Side-chain substitutions in a minibinder against a Paenibacillus phosphoesterase

The target is the putative phosphoesterase SAMN05443246_0218 from Paenibacillus.

Target sequence: MNCGIAIFPSKEIQDFANSYRKRFDPNYNRIAPHLTLREPEAWSWNQLSSAADHLEQVTSTITPFDIHFNRFSSFYPAGNVIYLALSSPDPLLKAYKVICSGELAENSRPYHFNPHLTIGQELGDDELHDVLASLKKIELDLTSRIDRVHLLYQTDNQAWTVHQTFLFRGV

Starting binder sequence: MTQSEIQKIEDIFQKVNVILQQAQKKLEKASGGDTEEVLETAKKQLGIVSEEFLKLLREIAAQ

Co-folded model of the target and the binder:
Amino acid sequence: MNCGIAIFPSKEIQDFANSYRKRFDPNYNRIAPHLTLREPEAWSWNQLSSAADHLEQVTSTITPFDIHFNRFSSFYPAGNVIYLALSSPDPLLKAYKVICSGELAENSRPYHFNPHLTIGQELGDDELHDVLASLKKIELDLTSRIDRVHLLYQTDNQAWTVHQTFLFRGV
Amino acid sequence: MTQSEIQKIEDIFQKVNVILQQAQKKLEKASGGDTEEVLETAKKQLGIVSEEFLKLLREIAAQ
């Protein structure tokens, strides 16, 4: 079954993101607004259970932190995706390195962790450019406290369900 | 250099990271002629991002 690891921002930010996702994200109904920490991968039940044990252990060392979204951006031409970008990825990158360690390390990837909150995807080129140009006129200033991480699995209807939530318990 | 200019540069680097990630994933699955198509796509995308970067640098230099 497909499993992943993500964080969910505050309700305020989720409501804000959903106001765009309803129109611009075909996957709007499959998952709530989120930032992915570990990309989806097919796991057995034993792998899911082992990942949960790992997450319980490492989240005991993570102190809750804030993330701040300050702009709209895109991955064009690599992908026709519009996203909310962080003013600094550093707090989330620190948590990522702890979470995606040991058995959950992504050592087979030669590129950097790219935290973002998608609000549009699968857009045609012209629509992407028009929408992005309009959004860049907006001054974005949204902050969320992050105090937990979620282990997710994908159900037969393609929706994502939280398997387990792990609170950050570091001092 | 302003914080806004720094963030624009960082956004350009994120595009490069995504291009390389996509190319590597496709090459792991590719065969024969599919390999050459993946490389040409990455080359075209990197060319677009490179021109975007040079344009940004010229704008910064003009200030």

All structures and binding outcomes described here are computed predictions rather than measurements.

The first candidate, bearing Q21W, is predicted to stick to the target about as well as the baseline, which is the best design so far and at present the starting binder. Q21, in the binder's first helix, only grazes the target's Y111, whereas tryptophan rests against the target's P110. Aromatic rings often pair well with proline, but this contact brings no evident advantage, and Q21 stays.

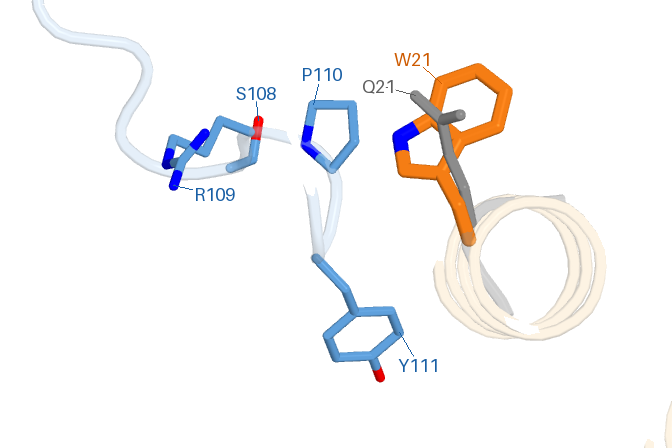
Q21W near the target's R109, P110 and Y111, with the old side chain in gray, the new one in orange and target residues in blue. These views use one predicted model apiece and draw its polar contacts as dashes; the description keeps to bonds found in a majority of the models.

K25H is expected to leave the binder about as potent as the baseline. Neither lysine nor histidine at this first-helix position keeps a lasting contact with the target, so the exchange probably has little to act on. It is not adopted.

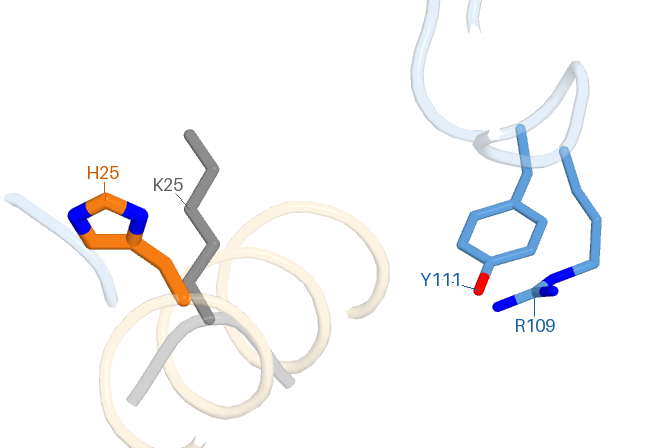
K25H with the target's R109 and Y111.

D11Y is predicted to weaken binding greatly. D11, in the first helix, forms a salt bridge with the target's R71 and a hydrogen bond with its S73, both strand residues. Tyrosine gives these up and instead touches and hydrogen-bonds to the target's N114. The binder shifts, picking up contacts with the target's Y76, A78 and H112 while its Q7 loses a hydrogen bond to the target's N70. A neutral ring apparently cannot replace a carboxylate beside the arginine, and D11 is retained.

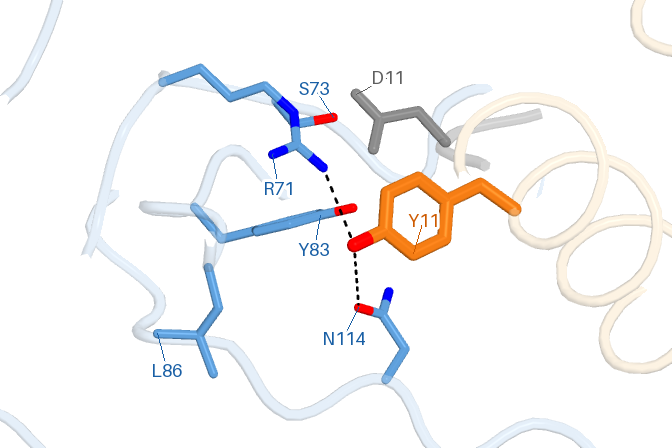
D11Y with the target's R71, S73, Y83 and N114.

The N17L variant is expected to bind about as tightly as the baseline. N17, in the first helix, lies at the fringe of the target's Y111 and N114, and leucine settles against the target's H112. The position seems to tolerate a hydrophobic side chain without rewarding it, so the baseline stands.

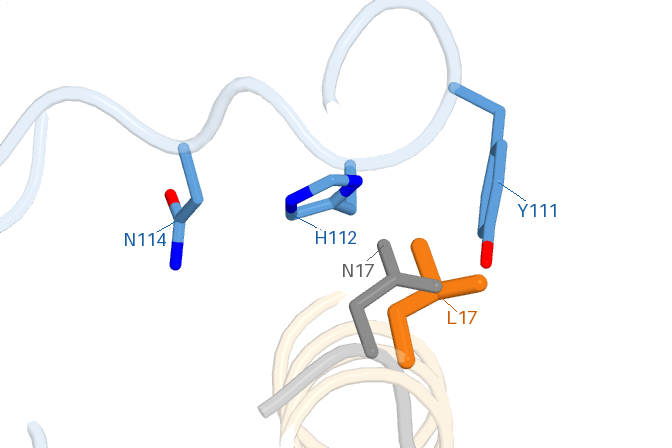
N17L with the target's Y111, H112 and N114.

Under Q21N, the modelled interface becomes neither appreciably stronger nor weaker. The shorter amide brushes the target's Y111 much as glutamine does. Together with Q21W, this suggests that size matters little at binder position 21. The substitution is set aside.

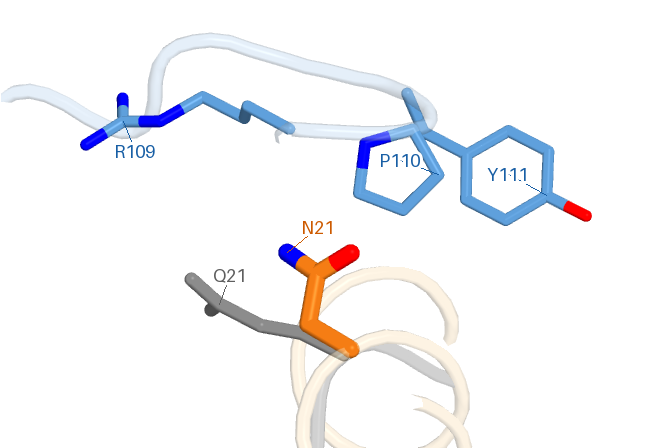
Q21N with the target's R109, P110 and Y111.

Taken alone, the Q45S variant is predicted to bind less tightly than the baseline. Q45, in the binder's second helix, lies against the target's loop residue P77 and hydrogen-bonds to its backbone. Serine is also polar but scarcely reaches the proline. Length therefore appears to matter along with the ability to form a hydrogen bond, and Q45 is kept.

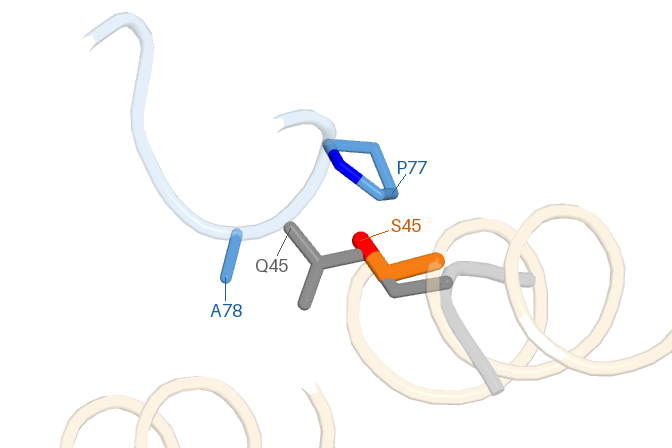
Q45S with the target's P77 and A78.

The binder bearing K25R+I48G is predicted to stick to the target far worse than the baseline. Where K25 has no steady partner, arginine brings its positive charge near the target's likewise positive R109. In the second helix, glycine removes the packing of I48 against the target's P77, and the binder's Q45 stops packing there too. Charge repulsion, lost packing and glycine's tendency to loosen helices could each contribute, and this candidate cannot separate them. Both substitutions are dropped.

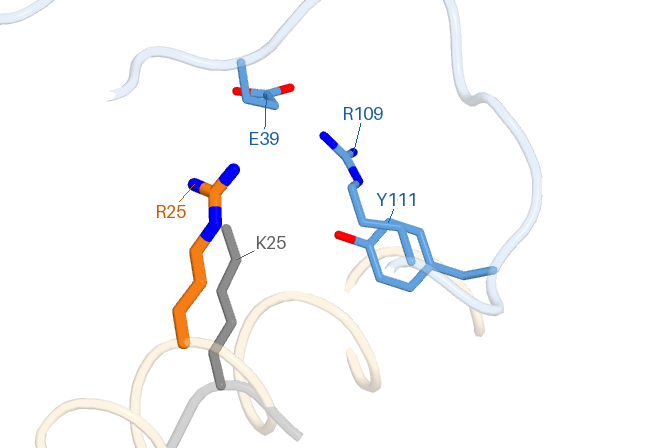
K25R with the target's E39, R109 and Y111.

D11N is computed to render the binder far less potent than the baseline. Asparagine nearly matches aspartate in shape and keeps the hydrogen bond to the target's S73, but it cannot form the salt bridge with the target's R71. The binder's Q7 and V18 also lose their respective contacts with the target's N70 and F75. So large an effect from so small a change points to the negative charge as the essential feature, and D11 again stays.

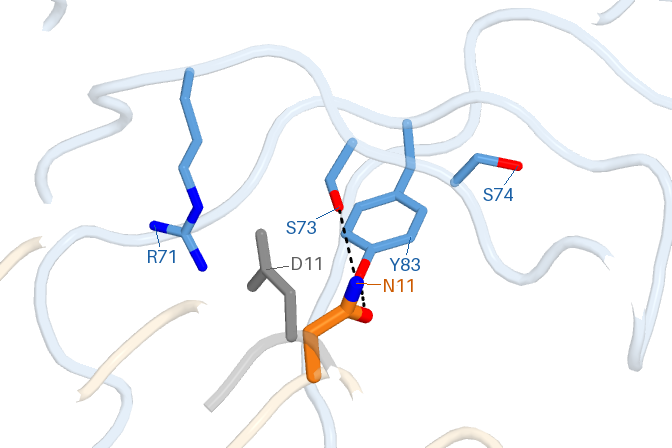
D11N with the target's R71, S73, S74 and Y83.

I19N weakens predicted binding. I19, in the first helix, packs against the target's loop residue A78, which asparagine hardly meets, and the binder's Q22 loses its hydrogen bond to the A78 backbone. New contacts from binder Q14 to target F75 and from binder N17 to target H112 do not compensate. The methyl group of alanine probably suits a nonpolar neighbor, and I19 is retained.

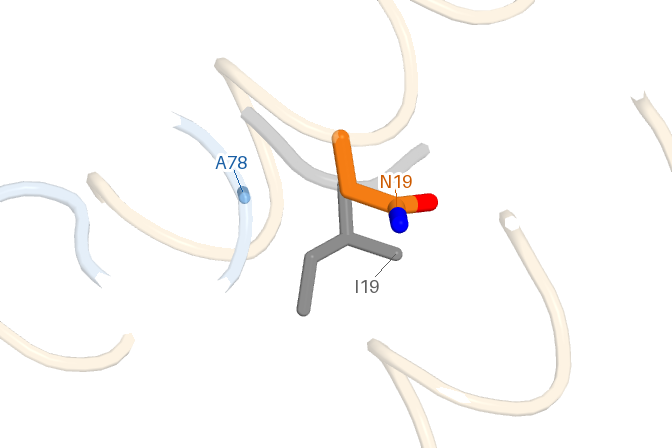
I19N with the target's A78.

The D11N+N17D variant is expected to bind less tightly than the baseline. N11 hydrogen-bonds to the target's S73 and Y83, but the salt bridge to R71 is again missing, as is the bond from binder Q7 to target N70. D17 engages far more than N17 does, resting on the target's P110 and Y111 and hydrogen-bonding to the backbone of Y111 and H112. The binder's F13 also reaches H112. The setback is milder than with D11N alone, suggesting that D17 offsets part of the loss, but the pair is not adopted.

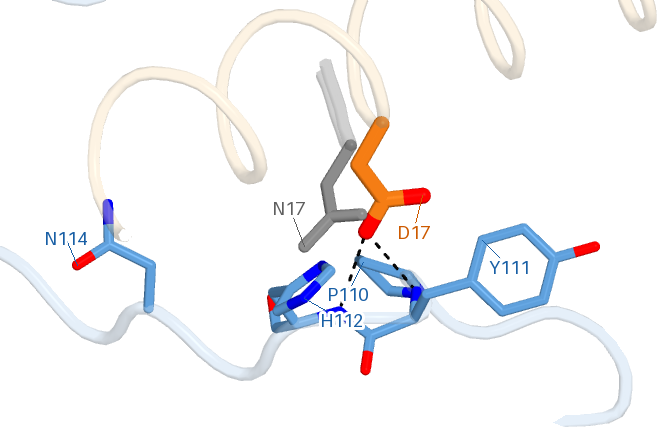
N17D with the target's P110, Y111, H112 and N114.

Under D11Q+Q22Y, the interface is expected to become much weaker. The prediction yields no trustworthy placement of the binder, so the new contacts cannot be read. The substitutions remove the charge that pairs with the target's R71 and the first-helix amide that bonds to the backbone of its A78. The result agrees with the other replacements of D11, although the share due to Q22Y is unknown. Neither is kept.

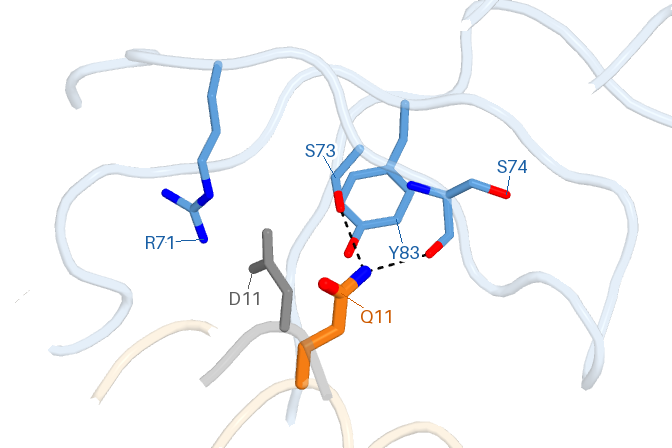
D11Q with the target's R71, S73, S74 and Y83.

The Q7D+Q22V variant is predicted to bind more tightly than the baseline. Like Q7, D7 hydrogen-bonds to the target's N70 and lies against its R71, but it adds a salt bridge to that arginine, one helical turn from D11. V22 gives up the contacts of Q22 with the target's A78, while the binder's N17 gains a hydrogen bond to the target's N114. The added charge pairing is a plausible explanation, though neither substitution is tested alone. Both enter the new baseline.

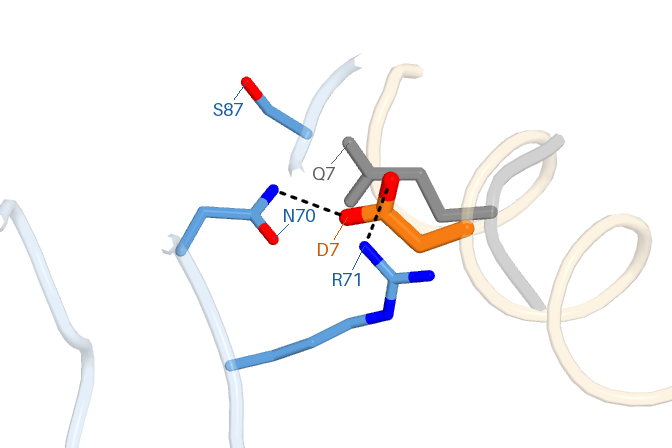
Q7D with the target's N70, R71 and S87.

The binder bearing V18A is predicted to stick to the target better than this baseline. Valine, in the first helix, touches the target's F75 and A78, whereas alanine touches only F75. The binder's Q14 now hydrogen-bonds to the target's N114, and its N17 trades a bond to N114 for one to the backbone of the target's H112. The smaller side chain may let the helix seat more favorably, and alanine is also a better helix former than valine. V18A is carried forward with Q7D+Q22V.

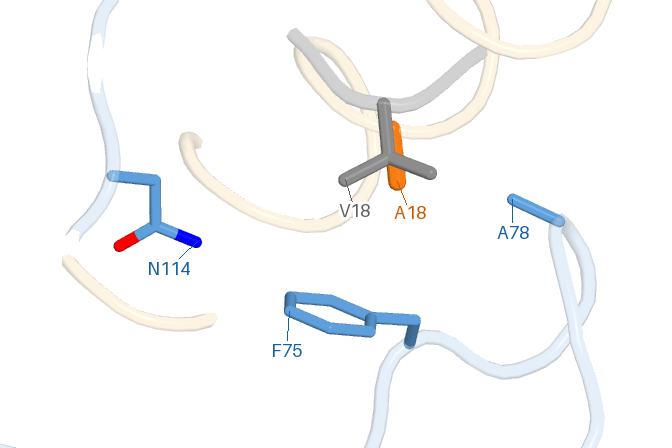
V18A with the target's F75, A78 and N114.

A30E+D34K is expected to render the binder less potent than the baseline. Position 30 lies in the binder's connecting loop and position 34 in its second helix, and neither has a stable target contact before or after substitution. The contacts do not explain the decline, and the pair is discarded.

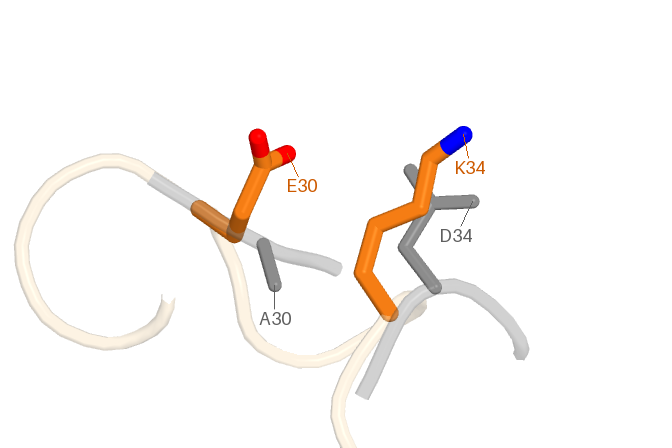
A30E+D34K, with no target residue near enough to be drawn.

K25R has essentially no effect on predicted binding. In the current baseline K25 skims the target's E39 and Y111, and arginine forms a salt bridge with E39. A charge pair at an exposed edge may gain little over contact with water. The result hints that I48G drove the earlier decline under K25R+I48G, although both the baseline and the arginine's partner differ here. K25 remains.

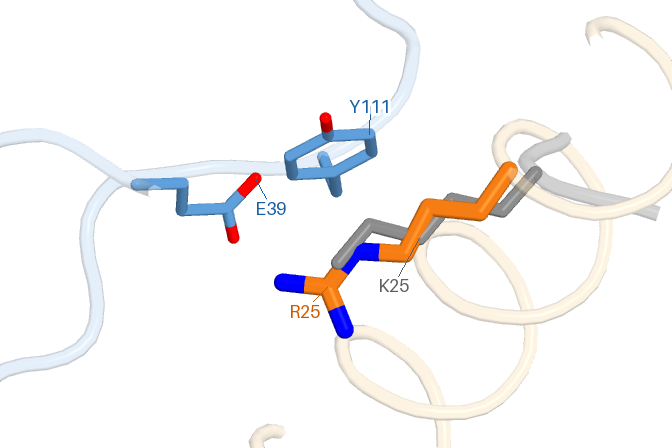
K25R with the target's E39 and Y111.

The Q14N+Q21D variant is computed to bind about as tightly as the baseline. In the first helix, N14 still rests on the target's N114 but lacks the hydrogen bond made by Q14. D21 only grazes the target's P110, whereas Q21 in this baseline packs against its Y111. The binder's N17 also loses contacts with the target's Y111 and H112, and its Q24 leaves the target's P110. These losses cost surprisingly little, suggesting that this side of the interface is forgiving. The baseline is unchanged.

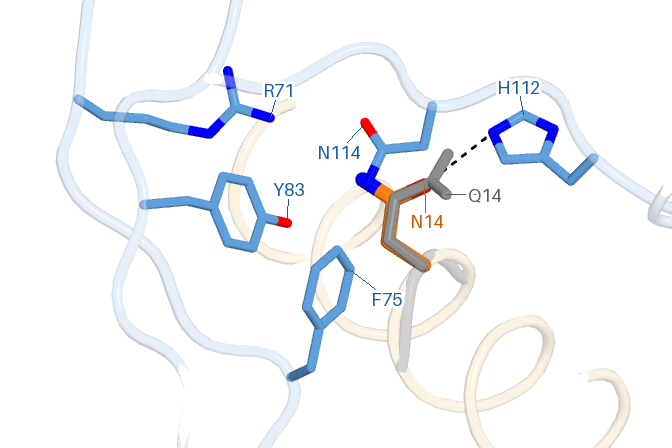
Q14N with the target's R71, F75, Y83, H112 and N114.

The best design overall carries Q7D+V18A+Q22V. It has a confidently modelled interface and is predicted to bind far better than the starting binder.

Final binder sequence: MTQSEIDKIEDIFQKVNAILQVAQKKLEKASGGDTEEVLETAKKQLGIVSEEFLKLLREIAAQ

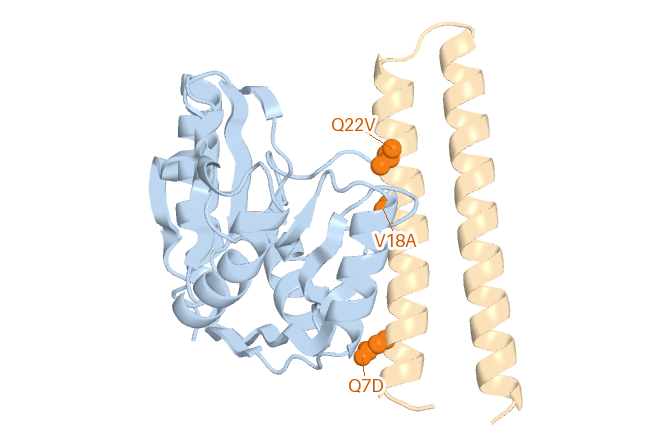
The whole final complex, with the target in pale blue, the binder in pale orange and the side chains that differ from the start as orange spheres.

The predictions favor, above all, negative charge facing the target's R71. Binder position 11 calls for aspartate, which also bonds to the target's S73, and every candidate with a neutral residue there fares worse. Another aspartate at position 7 reaches both R71 and N70 and appears helpful, with the caveat that it arrives together with V22.

Against the target's loop from F75 to A78, the predictions favor a close, largely nonpolar fit: a small alanine at binder position 18 beside F75, isoleucine at 19 against A78, and a long glutamine at 45 bonding to the backbone of P77. The binder's I48 and V49 complete the packing around P77, and its K15 touches F75 and bonds to the backbone of Y76. Binder positions 14, 17, 21 and 25, facing the target's stretch from R109 to N114, accept varied side chains, and an added contact there does not reliably help. The changes to avoid are neutralizing D11, making position 19 polar, shortening Q45 to serine and, less certainly, stripping the side chain from position 48.